Designing a minibinder against a cryptophyte calponin-homology domain

This site poses a problem of mixed chemistry: a phenylalanine, prolines and a methionine offer nonpolar surface right beside glutamates, aspartate and arginines. A binder must cover the former without burying the latter unpaired. The target is a calponin-homology (CH) domain-containing protein from Cryptophyceae, possibly just one domain of it. Every structure and outcome here is a model's prediction, and no binding has been measured.

Target: MKSGESAEAAAGRTISPGAYEGQYTGSDEEVARAWISEVTGEKLEGPLQECLKSGVVLCKLVNRIKSNSILRINTGPMPFPQRENVNAFCEAARSMGVPDKDNFTTADLFDNRNFKQVLVCIFSFGRQCYFAPGWNGPCLGRPEMAKLGPSRSFGRNDSK

Starting binder: SEAEDEEQIAILKAIVKRLQERNASAYEVKEVIDSVEDELEKTDDPKLRKELREARRTLKRLRKKAEAQ

The predicted pose of the binder on its target:
């Protein structure tokens, strides 16, 4: 949402398909929630930071995009195993092409120090999924490419 | 449970080692210290408390090092 539009417009019913190559509309948090929920099958209710805090859903997200990327997901309630899940996601995002400037620290998510940066990473990761070998599911657009129109093979939900 | 506590301590030790190897910022080290202190307030288990205190000691040293940079 840009600047102070009405509540109906703020619901984000019209995001240009070119900005997100899926059917996700709304605020960044709403878009990230819908995408993560569709890819993982997880029901994400309430504040997204709380849904993602344990890192379990984010690790599952990675493994759905590229199977066997995170071999151990700690599902117990203890904080240090959960911090490790979050770190594992951040490392996987980096390995899949998310630049360091778009990544986040475990404190940003787990301690709710900067959830905006977590969303930046999720969108950056969602764009990188366009190039994930074998992934035919939804993405959050494409990595930004040179404006010279580089050729490429695709690609995702909109091909074949 | 005792198995969950043992797993948590092993993971905490790995976190501390990684923070040392990365020269982690004082910010990140402080958040782990705070988490260790929270866990210390939640448990009376002497074995778990011993391990948490040892990690805290190492983390405080790391924080001082990071603050000096």

The binder has 69 residues in three helices, and the first two face the target. Each mutant is made from and compared with the reference, the best design so far.

1. What follows from I to V at position 9, I to K at 11 and E to M at 31? Binder I9 makes no lasting contact, I11 rests against target F80, P81 and E84, and E31 pairs with target R113 and hydrogen-bonds to R83. Predicted affinity is far lower. The binder docks elsewhere, with M31 against target G141 and R142. Adding charge beside nonpolar surface and losing a salt bridge could both contribute.

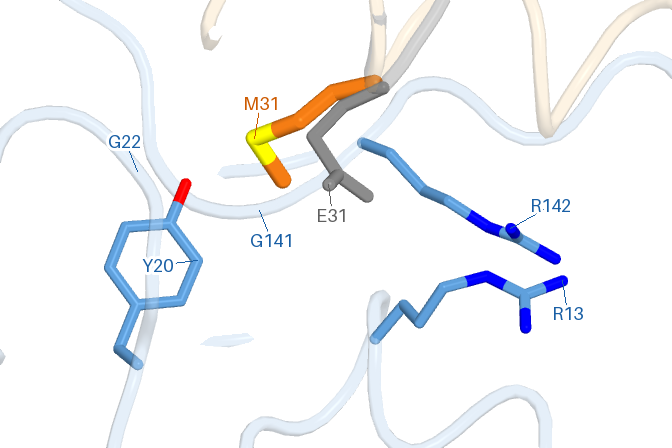
E to M at 31 near target G141 and R142, with the old binder overlaid on the new pose, the old side chain gray, the new one orange and target residues blue. Each close-up shows one of several predicted models, with close polar atoms joined by dashes; the description keeps to bonds found in a majority of the models.

2. What does A to R at position 14 do, where the alanine has no regular target partner? The mutant underperforms in silico. The arginine lies near target R72 and finds no acidic partner, so repulsion is a plausible cause.

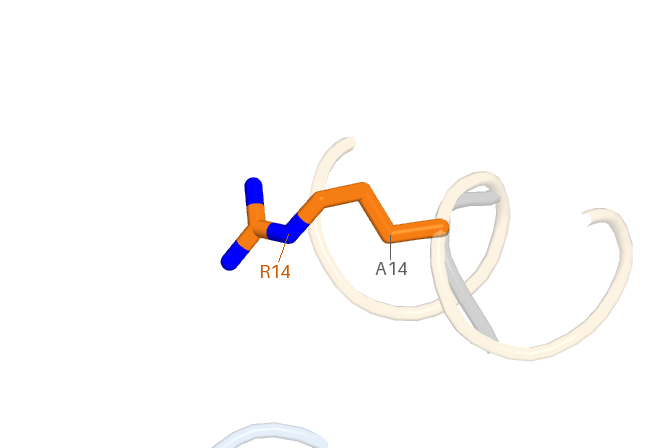
A to R at 14, with no target residue near enough to draw.

3. How does E to Y at position 28 fare, given that the glutamate only grazes target T105 and T106? It is predicted to diminish binding sharply. No reliable binding arrangement emerges, so the cause is uncertain, though the ring may be too bulky here.

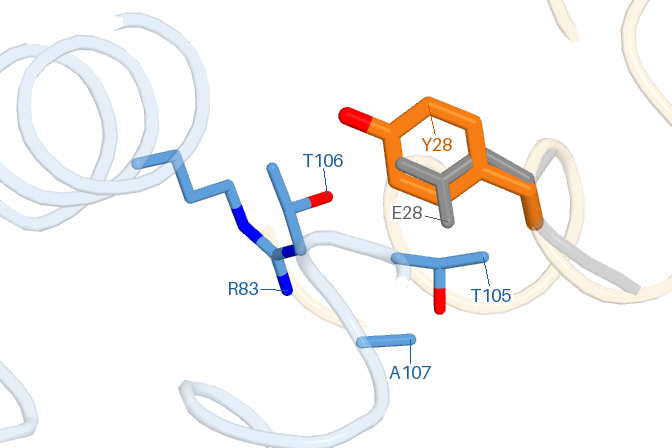
E to Y at 28, overlaid on the earlier pose beside target R83, T105, T106 and A107.

4. What about I to A at position 11, where the isoleucine meets target F80, P81 and E84? Predicted affinity is much higher, and this mutant becomes the reference. Alanine still touches F80 and P81, and binder E39 now reaches F80, although E31 loses its hydrogen bond to target R83. A methyl group probably lets the helix settle more snugly against the target.

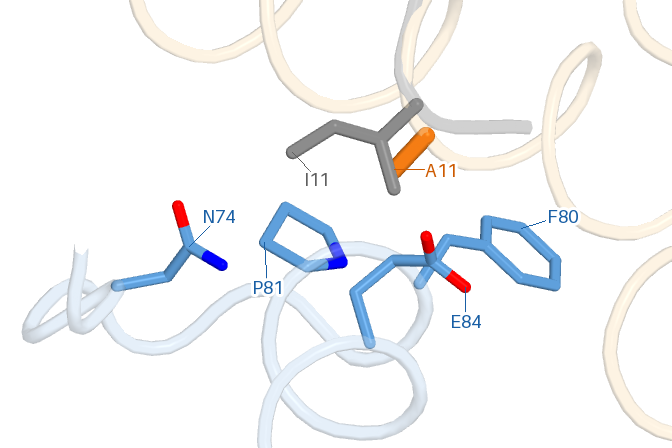
I to A at 11, with target F80, P81 and E84.

5. What results from Q to R at position 8, A to I at 11 and K to A at 47? Binder Q8 lies along target M78 to F80 and hydrogen-bonds to the F80 backbone, A11 touches F80 and P81, and K47 is unengaged. The mutant underperforms badly in silico. The binder slips, R8 retains only target M78, and I11 loses hold of the target. The missing hydrogen bond and restored bulk are both suspects.

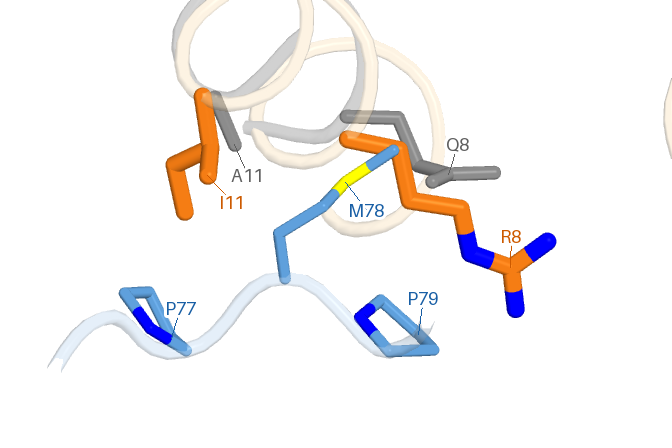
Q to R at 8 and A to I at 11 near target P77, M78 and P79, with the old binder overlaid.

6. What happens with A to R at position 14, K to A at 42 and E to L at 67? Binder A14 now brushes target E84, while the other two stay clear of the target. The set is predicted to boost binding and becomes the reference. R14 remains near target R72 but forms a salt bridge with E84, which binder R18 gives up. Unlike in mutant 2, position 11 is alanine, which may permit this pairing, but the two distant changes could also contribute.

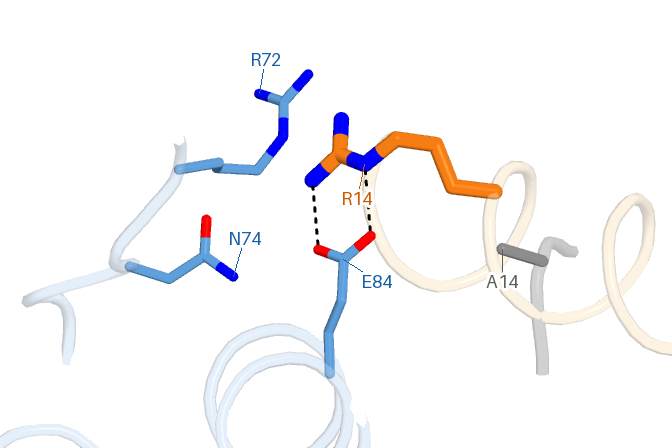
A to R at 14, with target R72, N74 and E84.

7. How do I to L at position 15 and S to A at 35 compare? Binder I15 touches target F80, and S35 touches F80 and R83, hydrogen-bonding to the latter. The mutant outperforms the reference in silico and replaces it. L15 lies against target N87, A35 keeps both neighbors without the hydrogen bond, and binder R22 gains a hydrogen bond to N87. Both new residues favor helices and may fit better, but their effects cannot be separated.

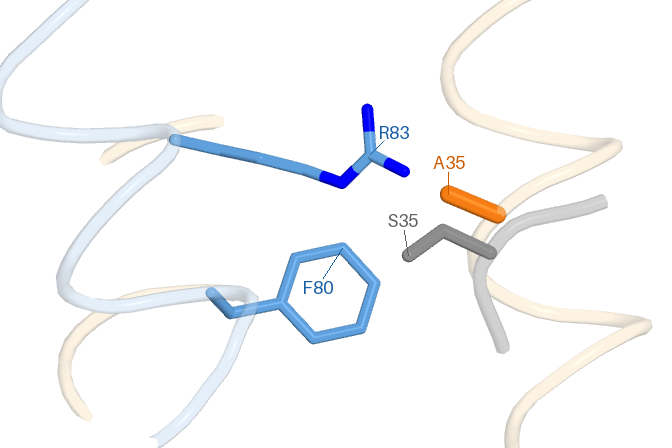
S to A at 35, with target F80 and R83.

8. What comes of R to Q at position 18 and A to Y at 35? Binder R18 forms a salt bridge with target E91, and A35 sits against F80 and R83. Predicted affinity falls steeply. Q18 loses the charge pair, while Y35 extends to target F110 and binder A11 parts from target E84. The ring may wedge the surfaces apart, compounding the lost bridge.

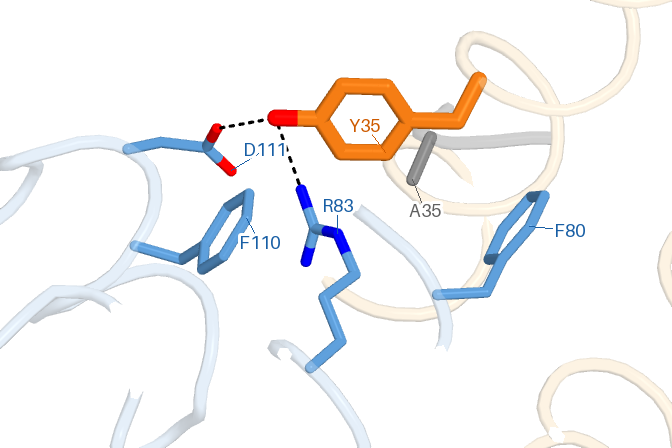
A to Y at 35, with target F80, R83, F110 and D111.

9. And A to Y at position 11 with A to E at 35, where both alanines flank target F80? These changes are predicted to diminish binding greatly. The binder relocates, with Y11 against target F131 and P143 to M145, and E35 paired with R142. The original site probably lacks room for the larger side chains, and the new contacts do not compensate.

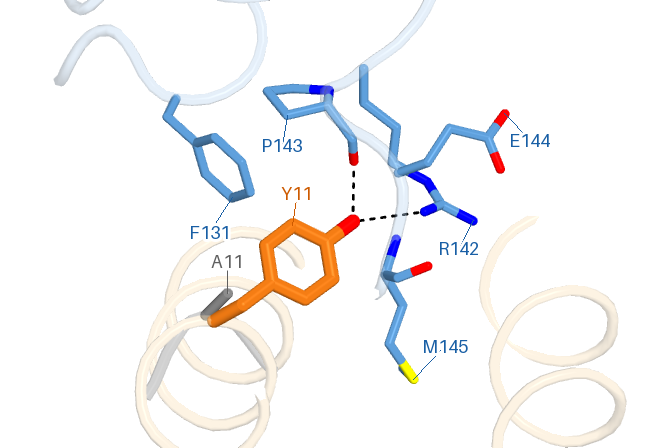
A to Y at 11 near target F131 and R142 to M145, with the old binder overlaid.

10. What does A to M at position 11 do alone, replacing the methyl against target F80, P81 and E84? Predicted affinity is far lower. The binder again docks differently, with M11 on target F131 and L148. Methionine is nonpolar and flexible, so size is the likely obstacle.

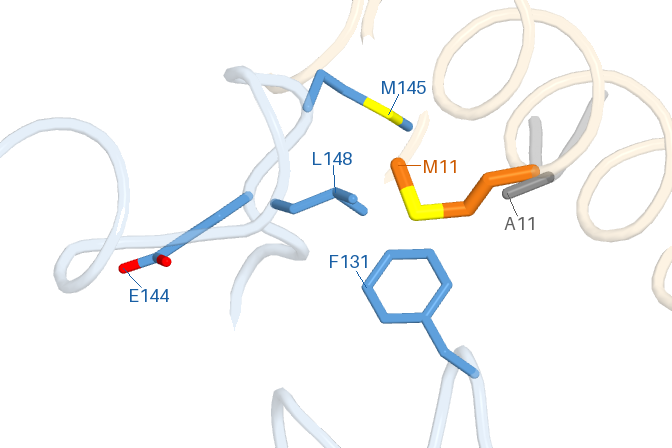
A to M at 11 near target F131, M145 and L148, with the old binder overlaid.

11. What follows from L to Y at position 15, E to L at 31 and A to F at 35? Binder L15 touches target N87, E31 bonds with target T105 and R113, and A35 meets F80 and R83. In silico, the mutant underperforms by a wide margin. Its placement is too uncertain to read contacts from, but crowding and the loss of polar bonds are reasonable guesses.

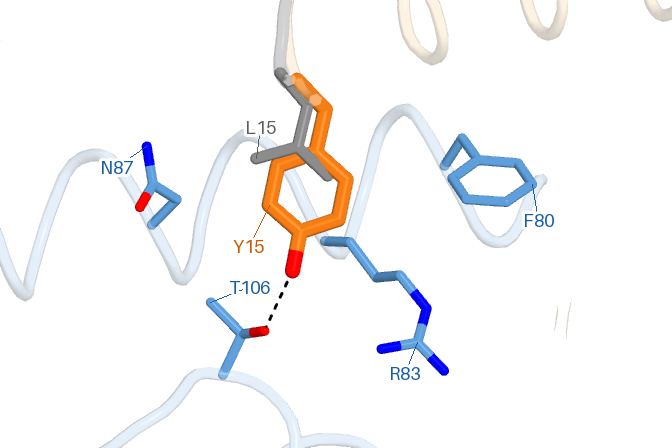
L to Y at 15, with target F80, R83, N87 and T106.

12. How does V to M at position 32 fare, where valine just reaches target F80? Predicted affinity is essentially unchanged, and the reference stays. Methionine contacts F80 more fully and binder L15 gains target R83 and E84, but A11 loses E84. The gains and losses may cancel.

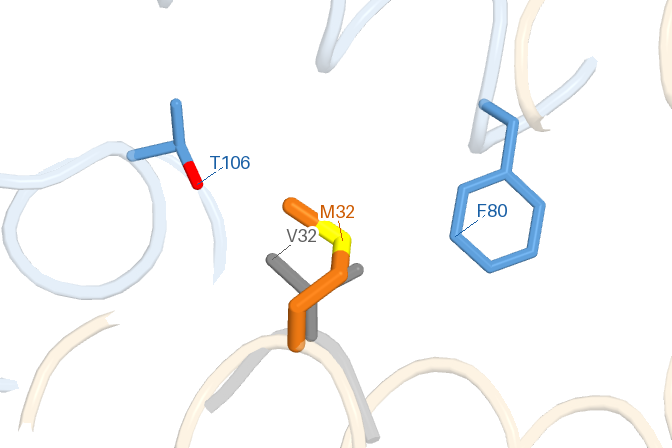
V to M at 32, with target F80 and T106.

13. What about R to L at position 22, E to D at 28 and E to G at 39? Binder R22 bonds with target N87 and E91, E28 rests on T105, and E39 lies against F80. The trio is predicted to diminish binding severely. L22 touches E91 but cannot pair with it, D28 scarcely reaches T105, and G39 leaves F80. Any of these losses could matter, and glycine may also loosen the helix.

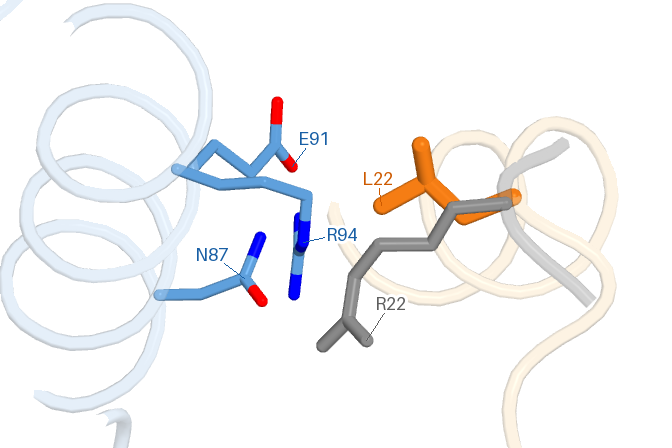
R to L at 22, with target N87, E91 and R94.

14. What results from Q to L at position 8, A to K at 11 and R to W at 14? The old residues supply the hydrogen bond to target F80, the contact with F80 and P81, and the bridge to E84, respectively. Predicted affinity is much lower. The binder moves, putting L8 on target M145 and both K11 and W14 on F131. Losing polar anchors while enlarging position 11 probably disfavors the original site.

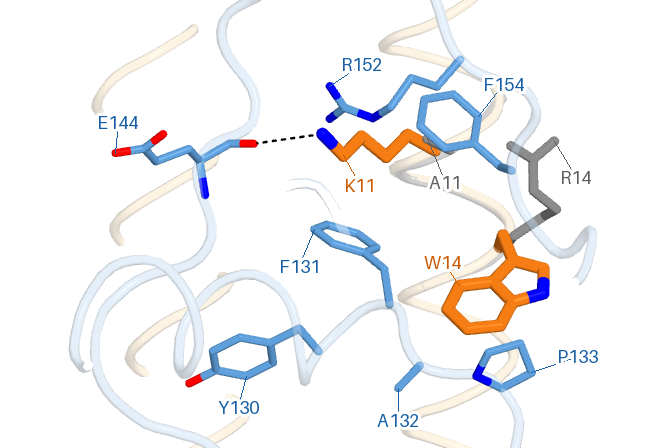
R to W at 14 and A to K at 11 near target Y130, F131 and P133, with the old binder overlaid.

15. What do L to K at position 15 and A to L at 35 do? Binder L15 adjoins target N87, and A35 adjoins F80 and R83. The mutant underperforms heavily in silico. K15 pairs with target E84 and L35 spreads across to N87 and T106, but the binder slides and its A11 leaves target F80 and P81. The added contacts seem to cost the close central fit.

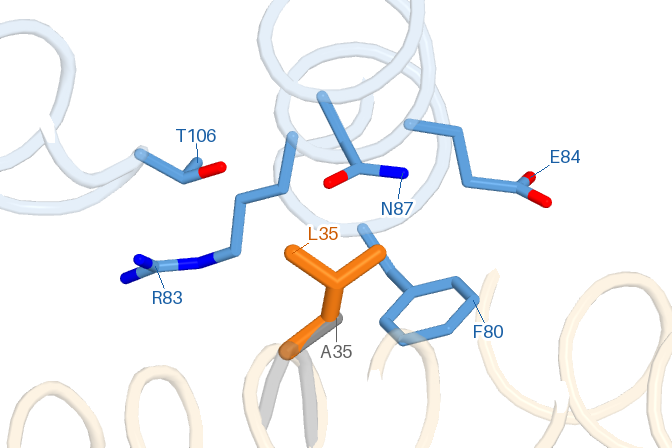
A to L at 35 among target F80, R83, E84, N87 and T106, with the old binder overlaid.

16. How do E to M at position 7 and R to M at 18 compare? Binder E7 touches target P81, and R18 pairs with E91. Predicted affinity is lower. M7 turns to target M78, M18 only skims N87, and binder E31 loses its bridge to target R113. The missing charge pairs may outweigh the new nonpolar contact.

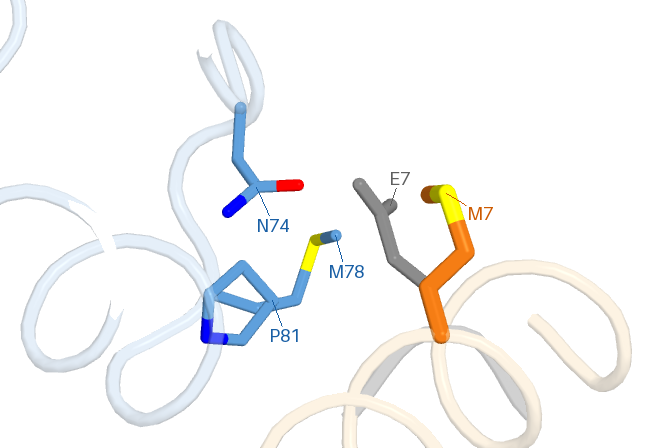
E to M at 7, with target N74, M78 and P81.

The best design is mutant 7, which far outperforms the start in silico and has a confidently modelled interface. It carries I to A at 11, A to R at 14, I to L at 15, S to A at 35, K to A at 42 and E to L at 67.

Final binder: SEAEDEEQIAALKRLVKRLQERNASAYEVKEVIDAVEDELEATDDPKLRKELREARRTLKRLRKKALAQ

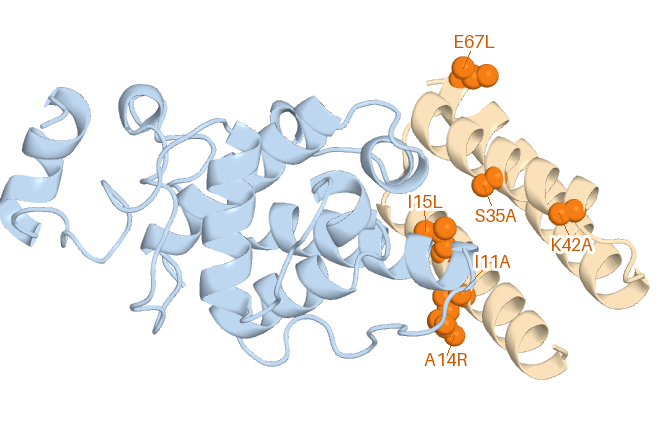
The final complex, with the target pale blue, the binder pale orange and side chains that differ from the start as orange spheres.

The predictions favor a close fit around target F80 and P81. Alanine at binder position 11 has the clearest support from single changes. Alanine also suits 35, where every larger replacement underperforms in silico, though always alongside other changes. Binder L12, V36 and E39 complete the cover of F80, Q8 hydrogen-bonds to its backbone, and L15 rests against target N87.

Around this center, the predictions favor complementary charges: arginine at binder 14 for target E84, arginines at 18 and 22 for E91, and acidic residues at 31 and 34 for R113. Most of this support comes from contacts and combined changes. They disfavor bulk at 11 and probably 35, tyrosine at 28, an unpaired arginine near target R72, and trading salt bridges for nonpolar contact.